User: The target is a GCN5 N-acetyltransferase from Paenibacillaceae: MSRYRFYPMTKDRALQISKWQYEYPYSMYNMDSSEDSILELMNGEYYYALDEHDDLIGFICVGESARVLGGYTAGIYTDLRKLDMGLGLKPDLAGNGRGQEFLSQVLSFLNNQFSGREYQLVVAAFNERAIKVYERIGFVKETHFMSKYEEKELEFISMSYIKKNE

The starting binder is a nanobody: EVQLVESGGGVVQPGGSLRLSCAASGSLLIFKLMAWYRQAPGKQRELVALIFSNGRIISADSVKGRFTISRVNAKDTVYLQMNSLRPEDTALYYCYMALGLFIDRGSYWGQGTLVTVSS

Predicted complex (target, then binder):
């Protein structure tokens, strides 16, 4: 029914996304609009998403951009068959029941763009809303690990999407 | 705390070469972005070149073909090979490294190393 479209990041879209503000405790995902932040968004690993009305609704990233430092220590980045991924919905859409639809269409896009069949993401353990969405789609919790955020240790969970055969 | 240690600056004649290096102290980290910036007297700091962990490079137009940035992730080290130097390249050169946009936040600057290109 709804059909989202995904495009390589552009400077104008990076500027828009960089200004998004999430409420606590999700404010850990806020960006700044610095030149360095815009350049990272434009590093070739990010895509923006439009809905059927051409409204900007979210973004995704793949590869090293989706990785977190604690994951290297935890050894979760050693399987080259896994594509690391991350995603974000526009703040006013987050928590309004749109997450499952968005994730489903992200996976469809990734399946078309990459030959890889397994996906891995990392989520903060406190983000129960996102974890429930991931589980409903078919992601499974794997590794729990600590990583630094603002001089504190936070718990993160790796989750993998394993396509079921049959 | 992470500290960036720069070296390789100095005085050189026009047309000469210098190689800057910068290493992060402490435990090995994975920086998603490493860069060199420069600031000439009375001017704003400007990007010279940057390199992402995936190897992708962005350079200022004024240095393309003359400066080459590279990195060694196993040492948390970034290099700037500066060839065909010109007087307008005279500046204080700063090393910059950033962990990422989101969860692994942190950006670090070096103290700067002076490059002077004069006859």
């Amino acid at each position: 029914m709804s059909r989202y479209r995904f495009y390589p990041m552009t400077k104008d879209r990076a500027l828009q996304i960089s200004k998004w503000q999430y409420e606590y405790p999700y404010s850990m995902y806020n960006m700044d609009s610095s030149e360095d932040s815009i350049l990272e968004l434009m590093n070739g690993e990010y895509y923006y998403a439009l809905d059927e009305h051409d409204d900007l609704i979210g973004f995704i990233c793949v590869g090293e951009s989706a990785r977190v430092l604690g994951g290297y220590t935890a050894g979760i980045y050693t399987d080259l068959r896994k594509l690391d991924m991350g995603l974000g919905l526009k703040p006013d859409l987050a928590g309004n029941g749109r997450g499952q639809e968005f994730l489903s269409q992200v996976l469809s896009f990734l399946n078309n763009q990459f030959s890889g069949r397994e996906y891995q993401l990392v989520v903060a353990a406190f983000n129960e809303r996102a974890i429930k969405v991931y589980e409903r789609i078919g992601f499974v919790k794997e590794t729990h690990f600590m990583s630094k955020y603002e001089e504190k240790e936070l718990e993160f969970i790796s989750m993998s999407y394993i396509k079921k055969n049959e | 705390e992470v500290q960036l240690v720069e070296s390789g600056g100095g005085v050189v004649q026009p047309g000469g070469s210098l190689r800057l290096s910068c290493a992060a102290s402490g435990s090995l980290l994975i920086f998603k972005l490493m860069a060199w910036y420069r600031q000439a007297p009375g001017k704003q700091r400007e990007l010279v070149a940057l390199i992402f962990s995936n190897g992708r490079i962005i350079s200022a137009d004024s240095v393309k073909g003359r400066f080459t940035i590279s990195r060694v992730n196993a040492k948390d080290t970034v290099y700037l090979q500066m060839n065909s130097l010109r007087p307008e390249d005279t500046a204080l050169y700063y090393c910059y490294m950033a962990l990422g946009l989101f969860i692994d936040r942190g950006s670090y600057w070096g103290q700067g190393t002076l490059v002077t290109v004069s006859s």

Where does it sit on the target?

Advisor: All structures and outcomes here are computed predictions, with no binding measurements behind them. Numbering is sequential along each chain, not by an antibody scheme.

The nanobody's CDR1 loop lies against target Leu69 and Tyr72, and CDR2 against Leu39, Glu40 and Asn43. CDR3 reaches from the target helix carrying Asp36 and Glu40 across to Met31, Val68 and Phe156. Each variant is compared with the reference, the best design so far.

User: What happens with F52N and L101M together?

Advisor: Phe52 in CDR2 touches target Leu39, Glu40 and Asn43, while Leu101 in CDR3 meets target Ser37, Glu40, Leu41 and Tyr46. The pair is predicted to impair binding severely. The variant has no reliable placement, and neither mutation can be blamed separately.

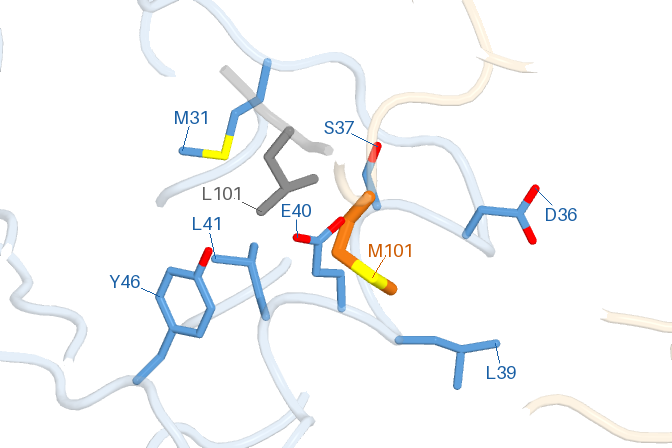
L101M laid onto the reference pose, with the old side chain gray, the new one orange and target residues, including Ser37, Glu40 and Tyr46, blue. Each close-up shows one of several predicted models, with close polar atoms joined by dashes; a bond that most other predictions lack is treated as absent in the text.

User: What about L101D alone?

Advisor: This replaces the same leucine beside target Glu40 and Leu41, and is expected to reduce affinity greatly. No dependable pose emerges. Aspartate probably sacrifices nonpolar packing while bringing a negative charge to an acidic helix.

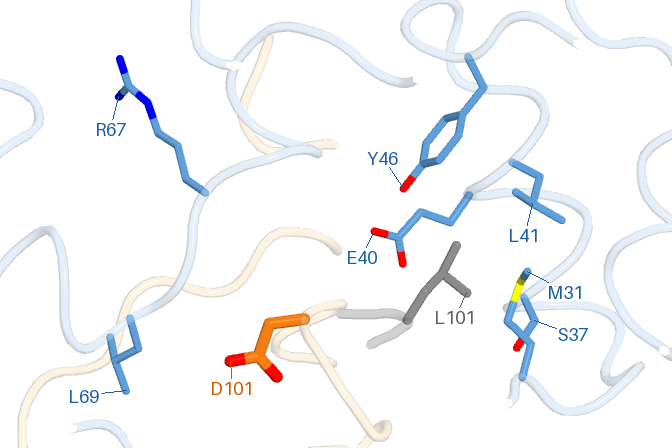
L101D overlaid on the reference pose, near target Glu40, Leu41 and Tyr46.

User: And L101F?

Advisor: Exchanging the leucine against target Leu41 and Tyr46 for phenylalanine is predicted to be harmful. The new contacts are uncertain, but hydrophobicity alone seems insufficient: a broad, flat ring may fit poorly here.

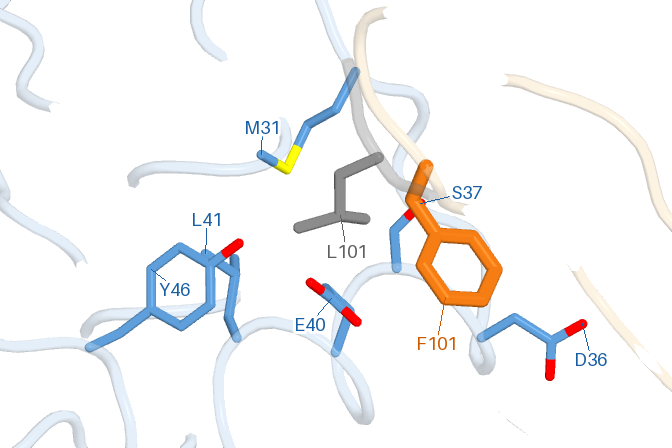
L101F among target Ser37, Glu40, Leu41 and Tyr46.

User: How does L50E fare?

Advisor: Leu50 in CDR2 rests on target Leu39. Glutamate is predicted to be very harmful. The complex cannot be modelled with confidence; a plausible cause is the loss of a leucine pairing in exchange for a charge that is costly to bury.

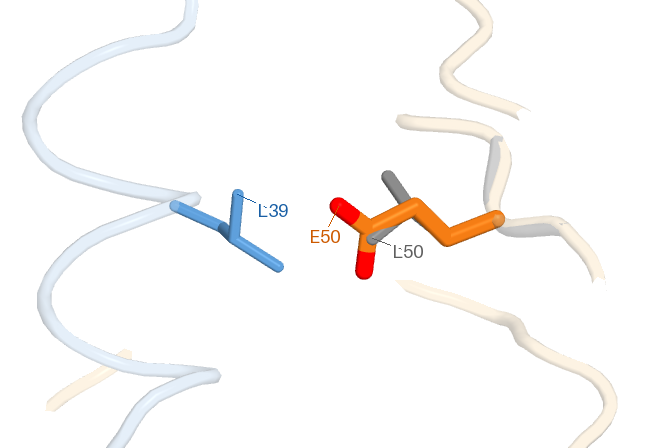
L50E laid onto the reference pose beside target Leu39.

User: What does I30M do?

Advisor: Ile30 in CDR1 contacts target Leu69 and Tyr72. The mutation is expected to enhance affinity, so this variant becomes the reference. Methionine keeps both partners, although binder Lys32 loses a hydrogen bond to the backbone of target Ser65. The contacts do not explain the gain; perhaps an unbranched chain settles more easily on this patch.

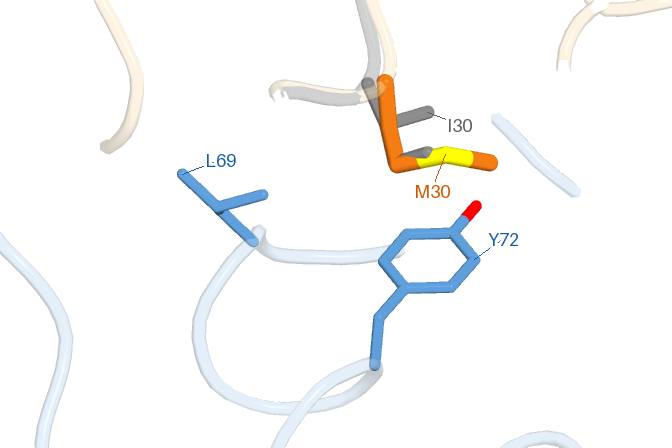
I30M against target Leu69 and Tyr72.

User: With Met30 in place, what about L101D?

Advisor: Leu101 here touches target Met31, Ser37, Glu40, Leu41 and Tyr46, and its backbone hydrogen-bonds to Glu40. Aspartate is again predicted to impair binding greatly. There is no trustworthy pose, and the same charge mismatch probably applies.

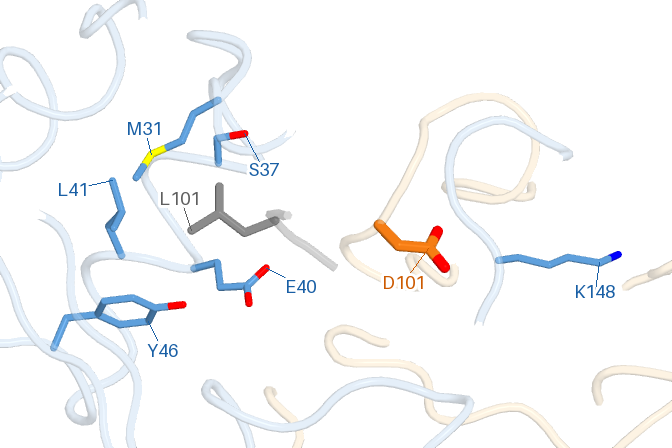
L101D superimposed on the reference pose, with target Met31, Glu40 and Tyr46.

User: What is the effect of F52Y?

Advisor: Phe52 lies over target Leu39, Glu40 and Asn43. Adding a hydroxyl is expected to reduce affinity sharply. Without a reliable pose the reason is unclear, though the hydroxyl may be hard to accommodate with the surrounding side chains as they stand.

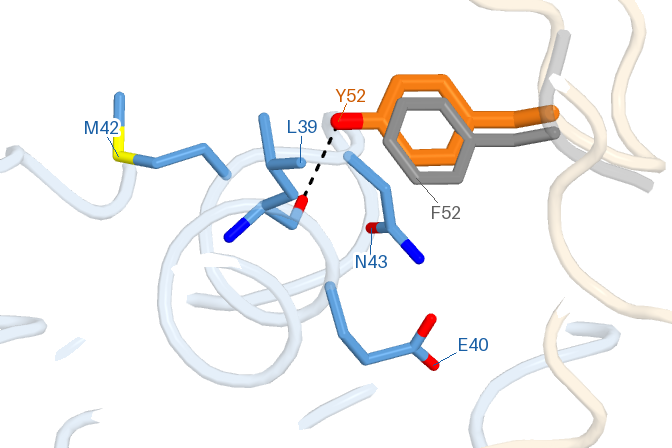
F52Y beside target Leu39, Glu40, Met42 and Asn43.

User: And F102S?

Advisor: Phe102 in CDR3 nestles against target Met31, Tyr46 and Phe59. Serine is predicted to impair binding. It touches only target Tyr29. Binder Lys32 regains its bond to target Ser65 and binder Ile103 reaches target Met28, but these apparently cannot make up for the ring's hydrophobic packing.

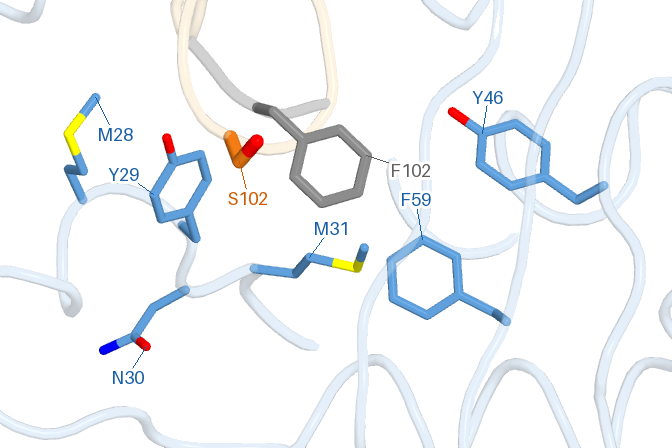
F102S with target Tyr29, Met31, Tyr46 and Phe59.

User: What about L29V combined with L101R?

Advisor: Leu29 in CDR1 only grazes target Leu69, while Leu101 occupies its patch around target Glu40 and Tyr46. Together the mutations are predicted to be very harmful. No convincing pose results. Arginine's length and charge may not suit a leucine site, even near acidic residues, but its effect is not isolated.

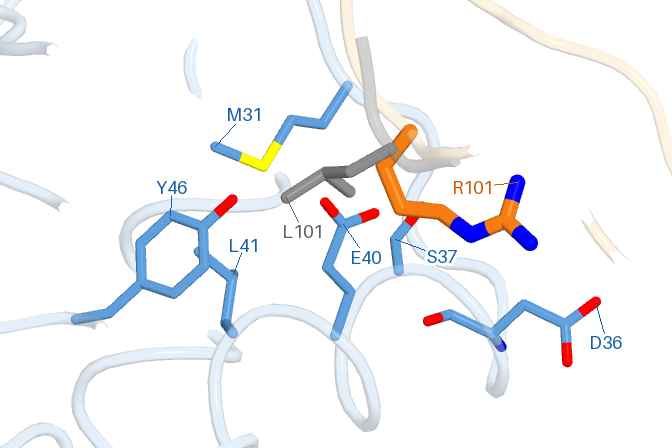
L101R near target Asp36, Glu40, Leu41 and Tyr46.

User: How does A98L turn out?

Advisor: Ala98 in CDR3 has no consistent contact with the target. Leucine is predicted to improve binding, and it joins Met30 in the reference. The longer side chain reaches target Glu40, probably filling space that alanine leaves empty beside the helix.

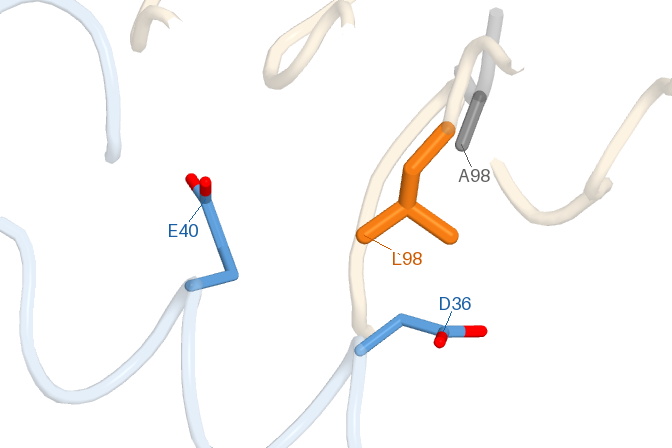
A98L beside target Asp36 and Glu40.

User: And L101D on this reference?

Advisor: Leu101 still meets target Ser37, Glu40, Leu41 and Tyr46. Once more, the mutation is expected to reduce affinity greatly. The placement is unreliable, suggesting that the added packing from Leu98 cannot offset an acid here.

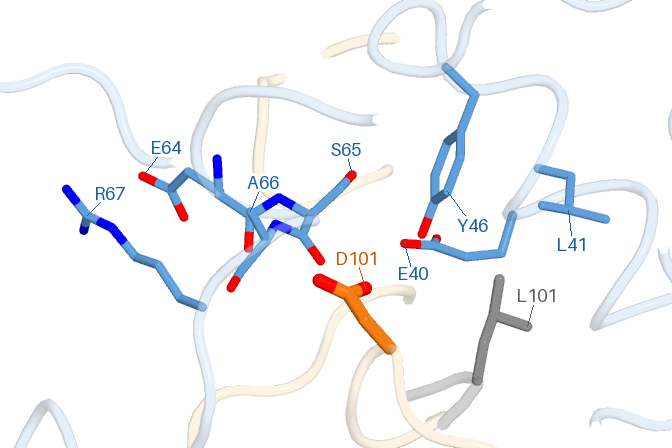
L101D laid onto the reference pose, near target Glu40, Leu41 and Tyr46.

User: What happens with I103G?

Advisor: Ile103 in CDR3 sits among target Tyr29, Val68 and Phe156. Glycine is predicted to impair binding severely. No pose is well supported; removing the side chain likely empties a hydrophobic patch and loosens the loop.

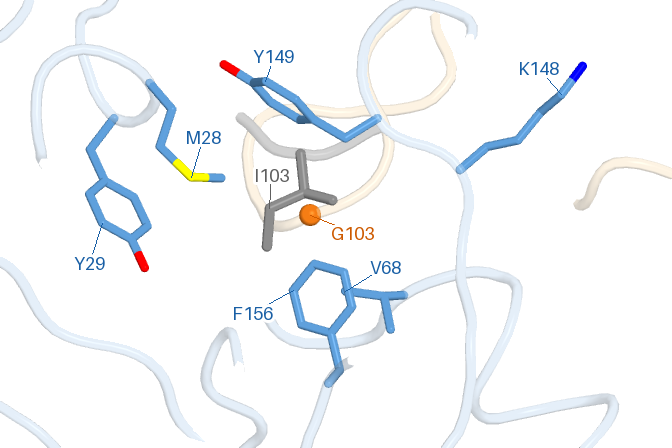
I103G with target Tyr29, Val68 and Phe156.

User: What about L33F together with F52Y?

Advisor: Leu33 in CDR1 touches target Glu40, and Phe52 touches target Leu39, Glu40 and Asn43. This pair is expected to enhance affinity greatly, and both mutations enter the reference.

Phe33 lies against target Asp36 and Leu39. Tyr52 keeps contact with target Leu39 and Asn43 and hydrogen-bonds to the Leu39 backbone. Binder Lys32 forms a salt bridge with target Glu40, giving up target Ser65 and Arg67. Binder Leu29 and Met30 gain target Tyr72 and Val68 respectively, while binder Leu101 leaves target Leu41.

Since F52Y alone is predicted to be very harmful on an earlier reference, tyrosine seems to depend on its neighbours. Phe33, Leu98 or both may position it so that its hydroxyl finds a partner. No variant isolates L33F, so the credit belongs to the combination.

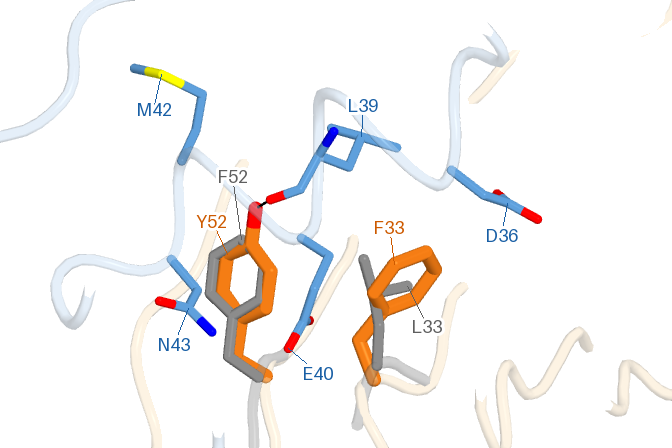
L33F and F52Y along target Asp36, Leu39, Glu40 and Asn43.

User: How does I103M compare?

Advisor: Ile103 now contacts target Met28, Val68 and Phe156. Methionine is predicted to be harmful. It keeps target Met28 and Phe156 but trades Val68 for Tyr29. Binder Asp104 picks up target Val68 yet loses its backbone pairing with target Lys148, and binder Arg56 and Phe102 lose some packing. Isoleucine's branched shape may hold the loop in place better.

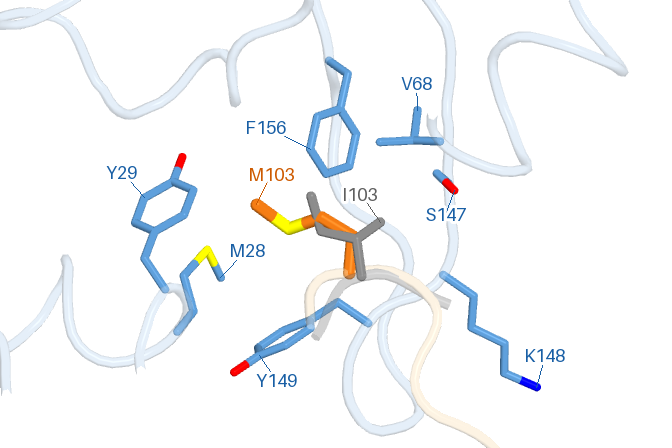
I103M among target Met28, Tyr29, Val68 and Phe156.

User: And I103G in this setting?

Advisor: This removes the side chain touching target Met28, Val68 and Phe156, and is expected to reduce affinity sharply. Glycine makes a backbone hydrogen bond with target Glu150, but binder Arg56 and Asp104 lose their bonds to the backbones of target Asn43 and Leu69. The new bond seems a poor substitute for a hydrophobic anchor.

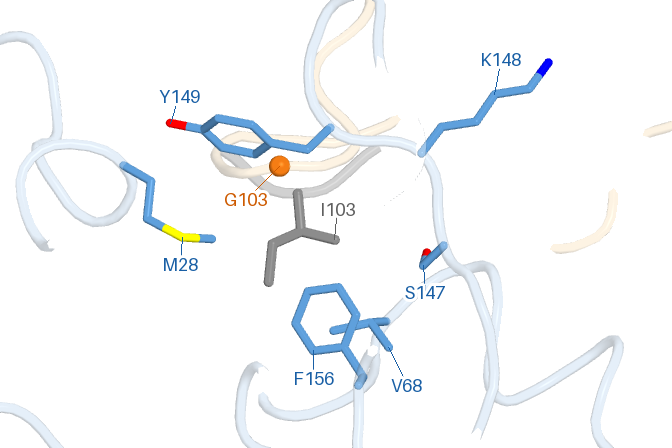
I103G near target Met28, Val68, Lys148 and Phe156.

User: What does N54Y do?

Advisor: Asn54 in CDR2 hydrogen-bonds to the backbone of target Asn43. Tyrosine is predicted to impair binding greatly. That bond persists, but binder Arg56 loses contact with target Gly44, and binder Phe102 with target Asn30. The bulky ring may shift the nanobody, though these small changes do not fully explain so large an effect.

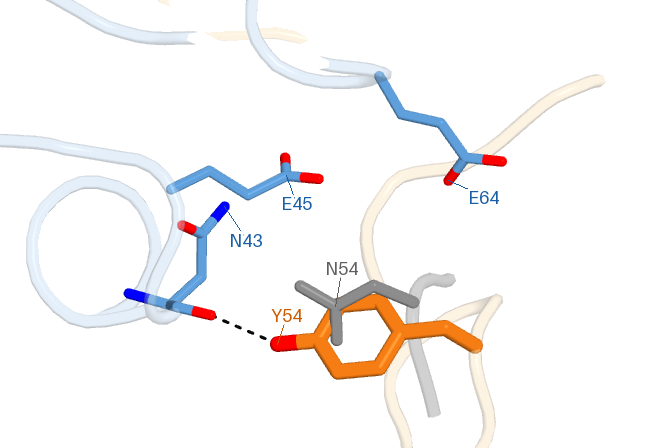
N54Y beside target Asn43, Glu45 and Glu64.

User: Which design is best overall?

Advisor: The one carrying I30M, L33F, F52Y and A98L, which together are predicted to improve binding greatly over the start: EVQLVESGGGVVQPGGSLRLSCAASGSLLMFKFMAWYRQAPGKQRELVALIYSNGRIISADSVKGRFTISRVNAKDTVYLQMNSLRPEDTALYYCYMLLGLFIDRGSYWGQGTLVTVSS

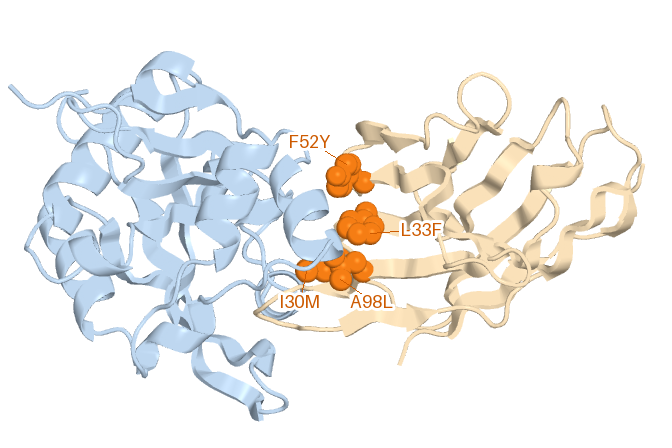
The final complex, with the target pale blue, the binder pale orange and the side chains that differ from the start as orange spheres.

User: What does this target want from a binder?

Advisor: The predictions favor close nonpolar packing along the target helix from Asp36 to Glu40, despite its acidity. The binder supplies this with leucines at 50, 98 and 101 and with Phe33, introduced alongside Tyr52. Away from that helix, they favor a flexible methionine at binder position 30 against target Leu69 and Tyr72, an aromatic ring at binder 102 near target Met31, and branched isoleucine at binder 103 against target Val68 and Phe156.

Modelled polar contacts surround this packing. Binder Lys32 and Arg105 pair with target Glu40 and Asp32, while binder Tyr52, Asn54, Arg56 and Asp104 hydrogen-bond to the target's backbone.

On the binder, the predictions disfavor acids at 50 or 101, phenylalanine at 101, serine at 102, glycine or methionine at 103, and bulky tyrosine at 54. They support Tyr52 only in the company of Phe33 and Leu98, so those residues are best kept together.